The target is ClpS, the bacterial adaptor protein that hands certain substrates to the ATP-dependent Clp protease; the sequence used here may be one domain of it.

Target sequence: MKTELFPHLETIGEPESDTATIERFDAIEDNFAKAGNGYRVLLYNDDHTEVDDVIKQIIKATQCSVDKAVQIMLEAHHKGRAICYRGAREKCQKVALVLREIRLQCEVDCD

The site lies on helices of ClpS. Val51, Ile55, Val66, Val70, Met73 and Leu74 give it a hydrophobic character, Asp52 and Asp67 add negative charge, and Lys56 and His77 complete it. The binder is a nanobody, numbered here sequentially along its chain. Every structure and every effect on binding described below came from a structure prediction model, and none was measured in a laboratory.

Starting nanobody sequence: QVQLVESGGGLVQPGRSLRLSCAASGYTGDMFLMAWYRQAPGKQRELVASITIGGTPNYADSVKGRFTISRDNGKNTVYLQMNSLKPEDTAVYYCNVNKRSYWGQGTQVTVSS

In the starting model all three binder loops touched the target. In CDR1, phenylalanine 32 lay across Asp52, Ile55, Lys56, Val66 and Val70, leucine 33 met Val70 and Leu74, and tyrosine 27 hydrogen-bonded to Asp52. In CDR2, threonine 52, threonine 56 and the backbone of glycine 54 all hydrogen-bonded to Asp67, while isoleucine 53 touched Val66. In CDR3, asparagine 98 contacted Val51 and hydrogen-bonded to Asp52, lysine 99 reached Val51, Met73 and His77, and arginine 100 formed a salt bridge with Glu50. This design was the first parent.

The first variant carried the mutation lysine 99 to methionine, in CDR3. The lysine had rested against Val51, Met73 and His77, with no acidic partner among them. The mutation was predicted to strengthen binding by a large margin, and the variant became the parent. Methionine 99 kept all three contacts and added Leu74. An uncharged, flexible side chain probably suits this largely hydrophobic patch better than a charged one.

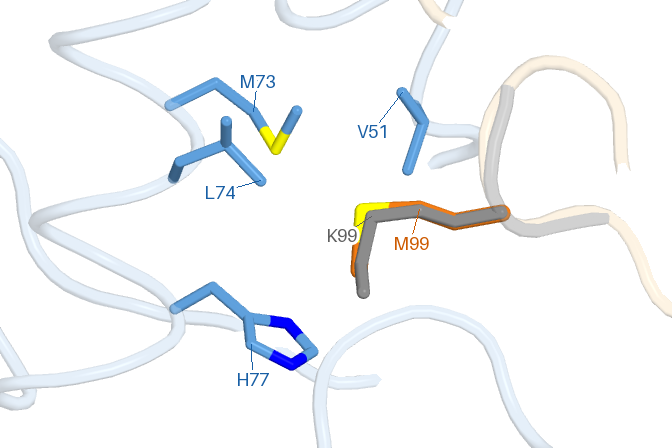
Close-up of lysine 99 to methionine, with the old side chain in gray, the new one in orange and target residues Val51, Met73, Leu74 and His77 in blue. Dashes in these pictures mark polar contacts in a single prediction; the text goes by what most predictions agree on, which may be fewer bonds.

The second variant took glycine 54 to threonine, in CDR2. Glycine has no side chain to offer, and its contribution had been a backbone hydrogen bond to Asp67. Predicted affinity stayed about the same, so the parent was kept. Threonine 54 touched Val66 and hydrogen-bonded to Asp67 through its side chain, and asparagine 98 gained contact with Val51. The pose shifted, however, and tyrosine 27 lost its hydrogen bond to Asp52, threonine 52 its contact with Val70, and isoleucine 53 its contact with Val66. Gains and losses may simply have balanced.

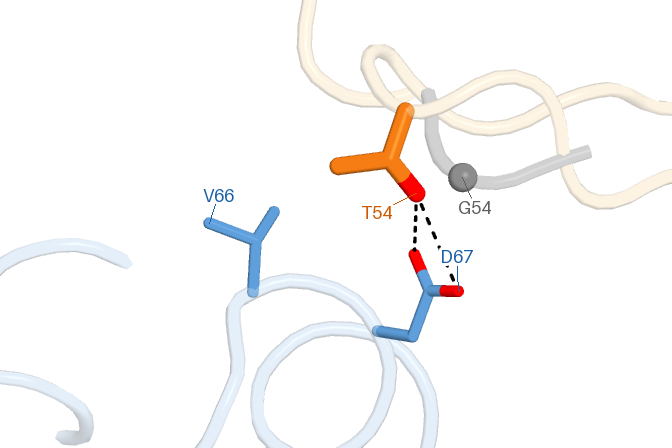
Close-up of glycine 54 to threonine beside target residues Val66 and Asp67.

Two mutations were then made together: phenylalanine 32 to leucine in CDR1 and methionine 99 to leucine in CDR3. In the parent, phenylalanine 32 covered Asp52, Ile55, Lys56 and Val66, and methionine 99 covered Val51, Met73, Leu74 and His77. The variant ranked far lower, and the parent stood. Leucine 32 held only Ile55, leucine 99 only Val51 and Met73, and the pose moved. Both sites lost contact, so this pair alone could not show which mutation did more harm.

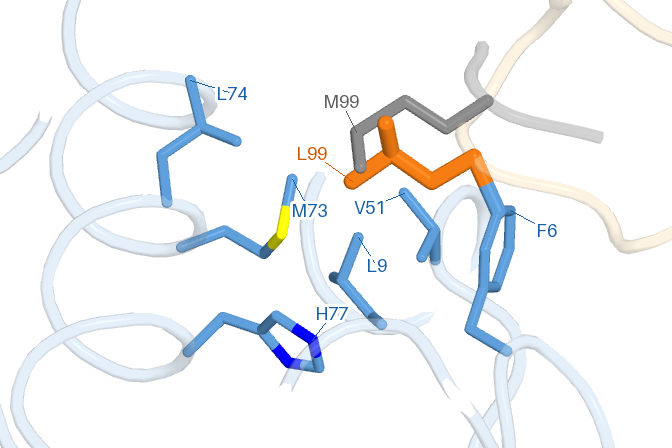
Close-up of methionine 99 to leucine, with target residues including Val51, Met73, Leu74 and His77.

Phenylalanine 32 to leucine was also modelled alone, on the same parent, where the aromatic ring touched Asp52, Ile55, Lys56 and Val66. The modelled interface deteriorated, though less severely than with the pair, and the parent was unchanged. Of the four contacts only Ile55 remained. Leucine is hydrophobic but smaller and lacks a ring, which probably left much of this surface uncovered.

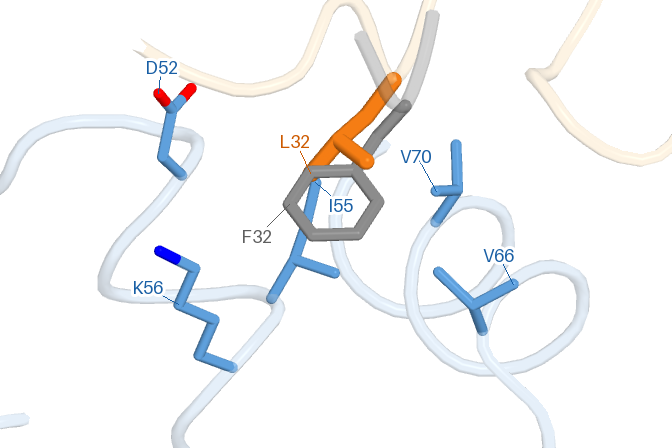
Close-up of phenylalanine 32 to leucine, with target residues including Asp52, Ile55, Lys56 and Val66.

Another variant joined glycine 54 to threonine with arginine 100 to asparagine, in CDR3. Glycine 54 gave its backbone hydrogen bond to Asp67, and arginine 100 formed salt bridges with Glu50 and Asp52. The pair scored above the parent and replaced it. Threonine 54 again met Val66 and hydrogen-bonded to Asp67, while asparagine 100 hardly reached Glu50. Asparagine 98 exchanged its hydrogen bond to Asp52 for contact with Val51, and isoleucine 53 left Val66. The contacts do not explain why losing two salt bridges came with a predicted gain. Threonine 54 alone had been neutral, so the asparagine, or the combination, may have mattered.

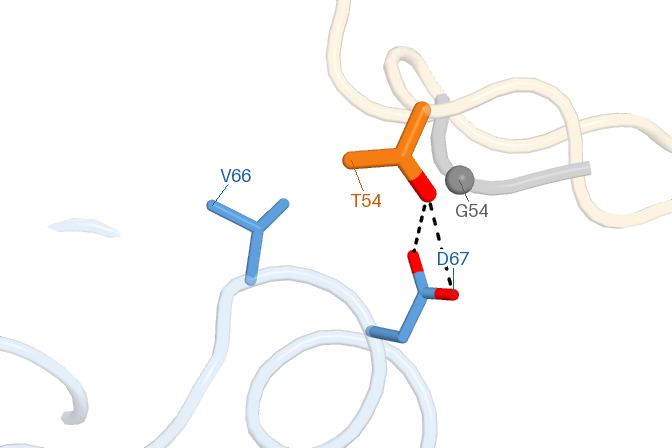
Close-up of glycine 54 to threonine, made together with arginine 100 to asparagine, beside target residues Val66 and Asp67.

On this new parent, leucine 33 to phenylalanine in CDR1 was paired with asparagine 98 to glycine in CDR3. Leucine 33 had touched Leu74, and asparagine 98 had touched Val51. The variant was predicted to weaken binding greatly and was dropped. Phenylalanine 33 reached Val70, Met73 and Leu74, the backbone of methionine 31 hydrogen-bonded to Asp52, and methionine 99 met Val51. Glycine 98, however, had almost no contact with Val51, and in the shifted pose threonine 54 lost Val66. The added contacts clearly did not translate into a better prediction, and the two mutations could not be separated here.

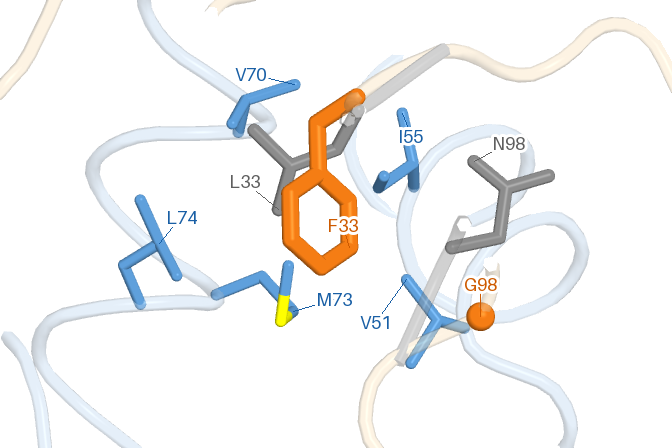
Close-up of leucine 33 to phenylalanine and asparagine 98 to glycine, with target residues including Val51, Val70, Met73 and Leu74.

Leucine 33 to phenylalanine appeared again, this time with methionine 99 to leucine. In the parent, leucine 33 touched Leu74 and methionine 99 touched Met73, Leu74 and His77. Predicted affinity fell, and the parent remained. Phenylalanine 33 made the same three contacts as before, and leucine 99 kept all those of the methionine, but the pose shifted and threonine 54 again lost Val66. That loss may have contributed.

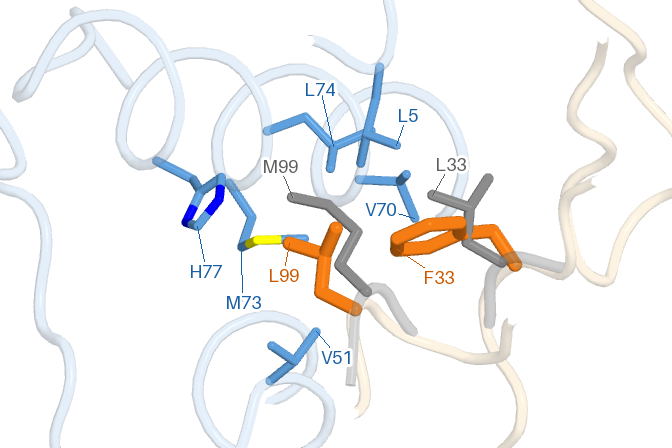
Close-up of methionine 99 to leucine and leucine 33 to phenylalanine, with target residues including Val70, Met73, Leu74 and His77.

The following variant placed two charges in CDR1: glycine 29 to aspartate and phenylalanine 32 to lysine. Glycine 29 had only grazed Asp52, whereas phenylalanine 32 spanned Asp52, Ile55, Lys56 and Val66. It ranked far below the parent, which was retained, and the model could not place the binder with confidence, so no new contacts can be read. A likely contributor is the positive charge of lysine 32, brought towards Lys56 in place of a hydrophobic ring.

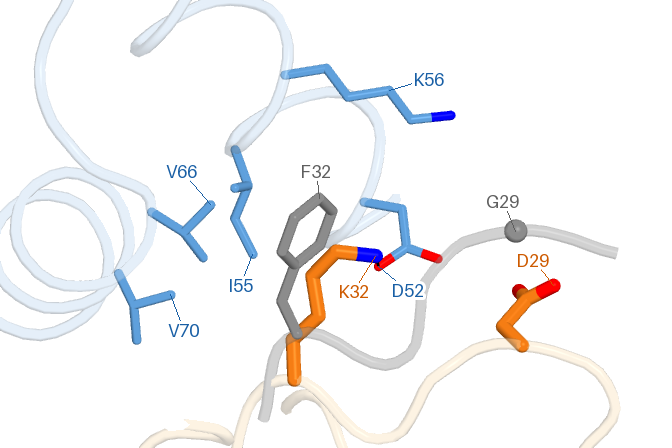
Close-up of phenylalanine 32 to lysine and glycine 29 to aspartate, with target residues including Asp52, Ile55, Lys56 and Val66.

Leucine 33 to phenylalanine was then modelled by itself, replacing a side chain that touched Leu74. The variant scored far below the parent, which stayed in place. The phenylalanine touched Val70, Met73 and Leu74, more than the leucine had, yet the pose shifted. The larger ring may have forced the binder to move at a cost that the extra contacts did not repay.

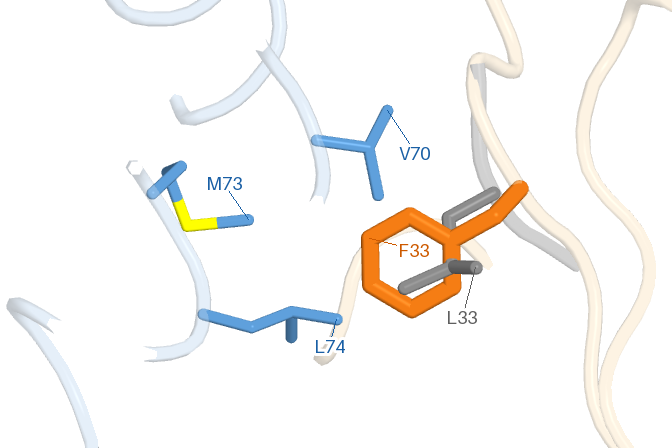
Close-up of leucine 33 to phenylalanine beside target residues Val70, Met73 and Leu74.

Next came glycine 29 to phenylalanine with asparagine 98 to histidine. Glycine 29 had lain at the fringe of Asp52, and asparagine 98 against Val51. The modelled interface deteriorated badly, and the parent was kept. No reliable placement emerged, so the contacts cannot explain the result. Both new side chains are bulkier than the old, which may have been hard to accommodate, but neither can be blamed separately.

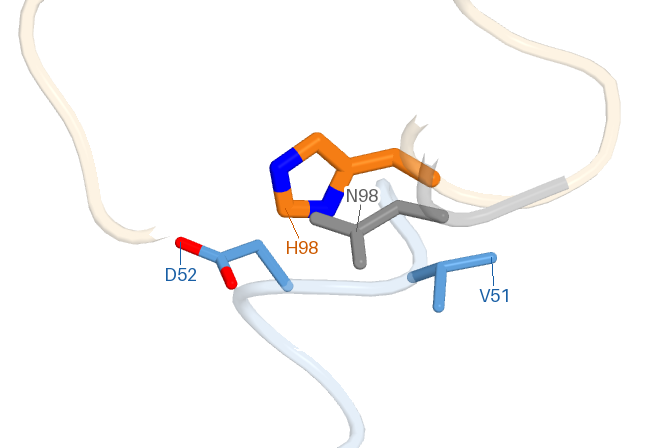
Close-up of asparagine 98 to histidine beside target residues Val51 and Asp52.

Phenylalanine 32 to tryptophan exchanged one aromatic side chain for a larger one, at the position that covered Asp52, Ile55, Lys56 and Val66. Predicted binding was essentially unchanged, and the parent stood. Tryptophan 32 kept all four contacts, added Ile59 and hydrogen-bonded to Asp52. The position evidently tolerated a bigger ring in the model, though the extra contacts brought no predicted advantage.

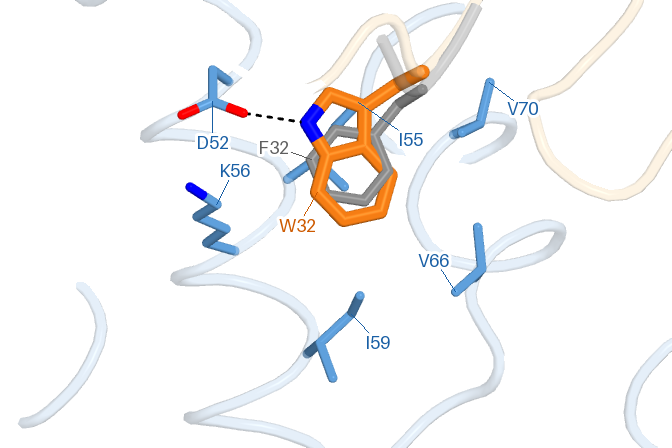
Close-up of phenylalanine 32 to tryptophan, with target residues including Asp52, Ile55, Lys56, Ile59 and Val66.

A further pair combined aspartate 30 to serine in CDR1 with asparagine 98 to lysine in CDR3. Aspartate 30 had rested on Lys56, its opposite in charge, and asparagine 98 on Val51. The variant was predicted to bind far more weakly, and the parent was unchanged. The binder was again left without a dependable pose. Losing the negative charge near Lys56 may have hurt, but lysine 98 arrived at the same time, so the cause stays open.

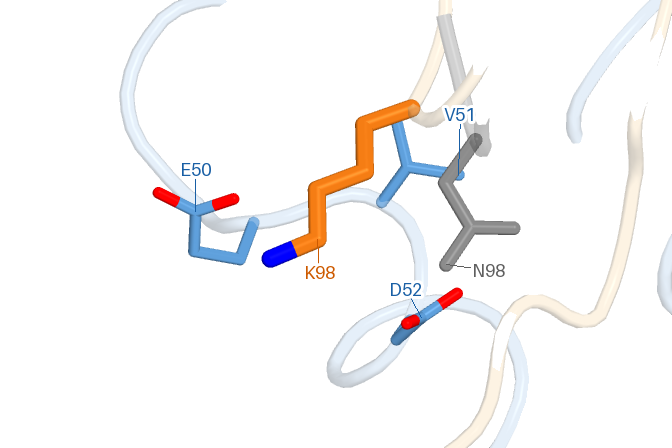
Close-up of asparagine 98 to lysine beside target residues Glu50, Val51 and Asp52.

Phenylalanine 32 to histidine was joined with threonine 54 to lysine. The phenylalanine covered Asp52, Ile55, Lys56 and Val66; the threonine touched Val66 and hydrogen-bonded to Asp67. This variant ranked much lower than the parent, which was kept, and its pose was too uncertain to interpret. Histidine is smaller and more polar than phenylalanine, and so probably a poorer match for Ile55 and Val66, but the share due to lysine 54 is unknown.

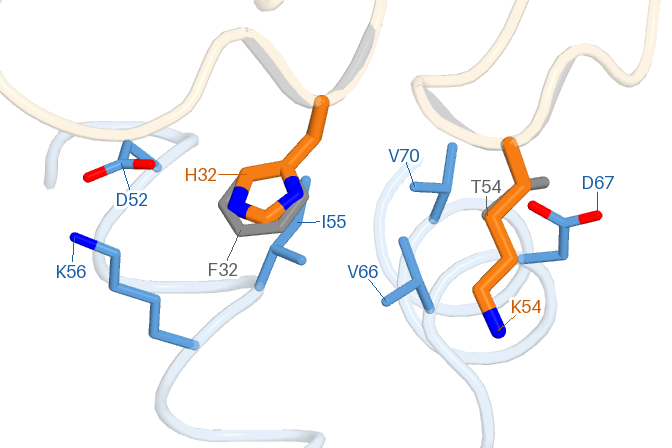
Close-up of phenylalanine 32 to histidine and threonine 54 to lysine, with target residues including Ile55, Lys56, Val66 and Asp67.

Phenylalanine 32 to leucine was modelled once more, now on the parent with threonine 54 and asparagine 100. The ring's contacts were still Asp52, Ile55, Lys56 and Val66. Predicted affinity dropped sharply, and the parent remained. Leucine 32 held Asp52 and Ile55 but lost Lys56 and Val66; the pose shifted, and threonine 56 gained contact with Asp67. As before, the smaller side chain probably covered too little.

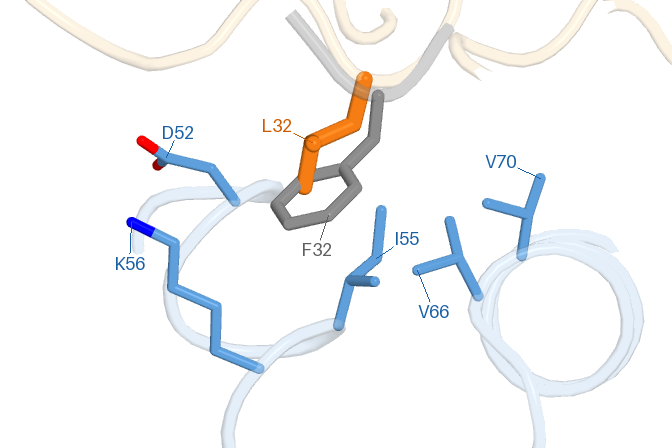
Close-up of phenylalanine 32 to leucine in the later parent, with target residues including Asp52, Ile55, Lys56 and Val66.

Aspartate 30 to glycine was paired with threonine 56 to lysine in CDR2. The aspartate had rested on the target's Lys56, and threonine 56 had hydrogen-bonded to Asp67. The variant scored below the parent and was not carried forward. Glycine 30 formed a backbone hydrogen bond to Asp52, while the binder's lysine 56 lay against Asp67 without the former hydrogen bond. The pose shifted too. Loss of the acidic side chain beside the target's Lys56 may have counted, but the pair leaves this unproven.

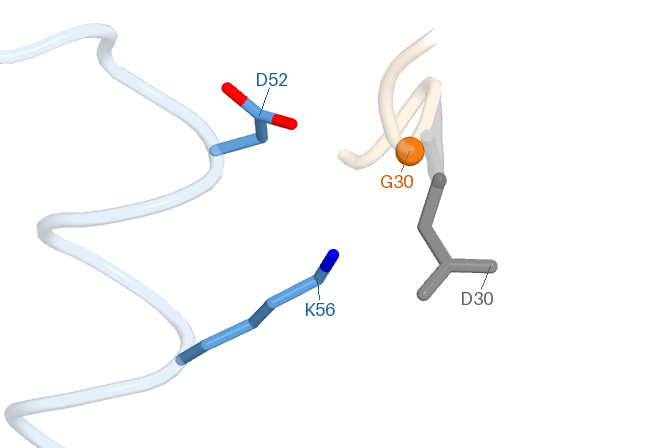
Close-up of aspartate 30 to glycine beside target residues Asp52 and Lys56.

Two side chains were trimmed together: phenylalanine 32 to alanine and threonine 54 to serine. They had contacted Asp52, Ile55, Lys56 and Val66 in the first case, and Val66 and Asp67 in the second. Binding was predicted to weaken greatly, and the parent stood. Alanine 32 scarcely met Ile55, while serine 54 kept its hydrogen bond to Asp67 but lost Val66. The pose also shifted. Reduced hydrophobic cover, at one position or both, is the probable reason.

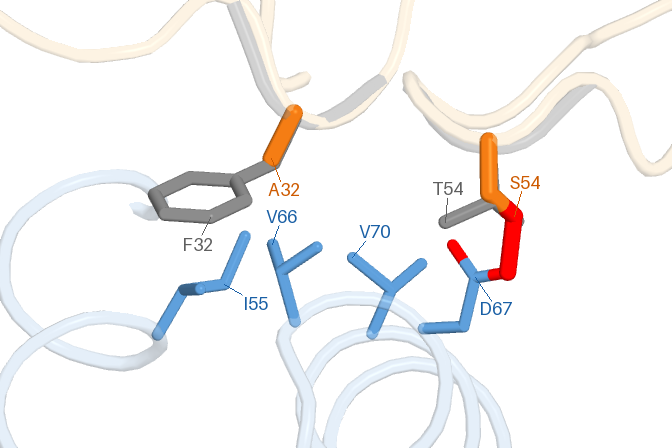
Close-up of phenylalanine 32 to alanine and threonine 54 to serine, with target residues including Ile55, Val66 and Asp67.

In CDR2, threonine 52 to histidine was combined with threonine 54 to tyrosine. Both threonines hydrogen-bonded to Asp67; threonine 52 also lay against it, and threonine 54 touched Val66. The variant ranked far lower, leaving the parent in place, and no trustworthy pose was obtained. Two larger side chains may have crowded the region around Asp67, though the separate effects are unknown.

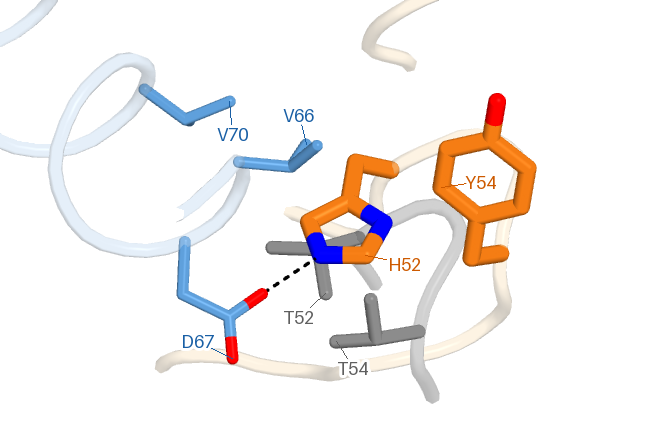
Close-up of threonine 52 to histidine and threonine 54 to tyrosine beside target residues Val66, Asp67 and Val70.

Aspartate 30 to glutamate was combined with methionine 99 to leucine. The aspartate had rested on Lys56, and the methionine on Met73, Leu74 and His77. The variant scored above the parent and replaced it. Glutamate 30 still touched Lys56, and leucine 99 the same three residues, in a shifted pose. Both mutations preserved the character of the side chain, negative in one case and hydrophobic in the other, but unchanged contacts do not explain the gain, nor show which mutation supplied it.

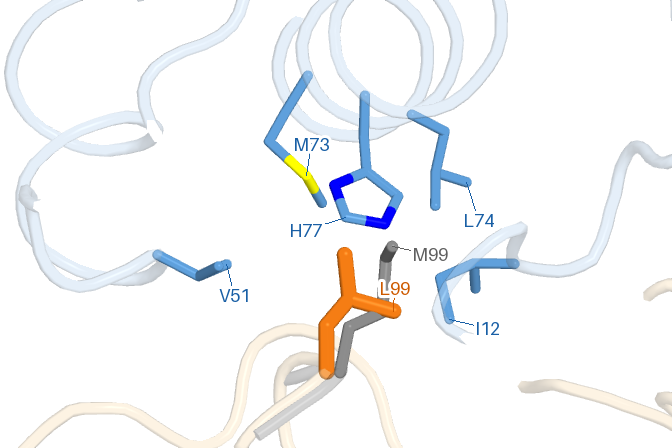
Close-up of methionine 99 to leucine, made together with aspartate 30 to glutamate, with target residues including Val51, Met73, Leu74 and His77.

That variant was the best design overall, predicted to bind far better than the starting nanobody, with a confidently modelled interface. It differs from the start at four positions: glutamate 30, threonine 54, leucine 99 and asparagine 100.

Final nanobody sequence: QVQLVESGGGLVQPGRSLRLSCAASGYTGEMFLMAWYRQAPGKQRELVASITITGTPNYADSVKGRFTISRDNGKNTVYLQMNSLKPEDTAVYYCNVNLNSYWGQGTQVTVSS

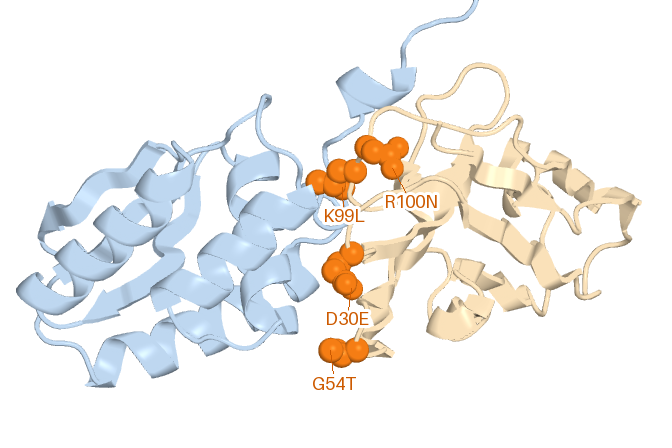
The whole final complex, with the target in pale blue, the binder in pale orange and the side chains that differ from the start shown as orange spheres.

For this site on ClpS, the predictions favor a large aromatic side chain at position 32, set against Asp52, Ile55, Lys56 and Val66. Phenylalanine and tryptophan ranked alike, leucine alone fell on two parents, and alanine, histidine and lysine appeared only in pairs that fell far. Position 33 favors leucine against Leu74; phenylalanine gained contacts there but ranked far lower even by itself. Position 99 favors an uncharged hydrophobic side chain near Met73, Leu74 and His77. Methionine was a large predicted improvement over lysine, while leucine's own effect is unsettled, since it appeared in both winning and losing combinations.

Around Asp67, the best model uses small hydroxyl side chains, with threonine at positions 52, 54 and 56 all hydrogen-bonding to it. Threonine 54 also touches Val66, although it was neutral when introduced alone. Larger replacements in this loop came only in losing pairs, so avoiding them is sensible but not proven. An acidic residue at position 30, beside Lys56, is likewise favored with some doubt: glutamate came in a winning pair, serine and glycine in losing ones. Asparagine 98, against Val51, and glycine 29 are best left alone, since every pair that changed either fell far. The salt bridges of arginine 100 appear dispensable in the model, for reasons its contacts do not reveal. Above all, the predictions warn against counting contacts alone: a new side chain must fit without disturbing the rest of the interface.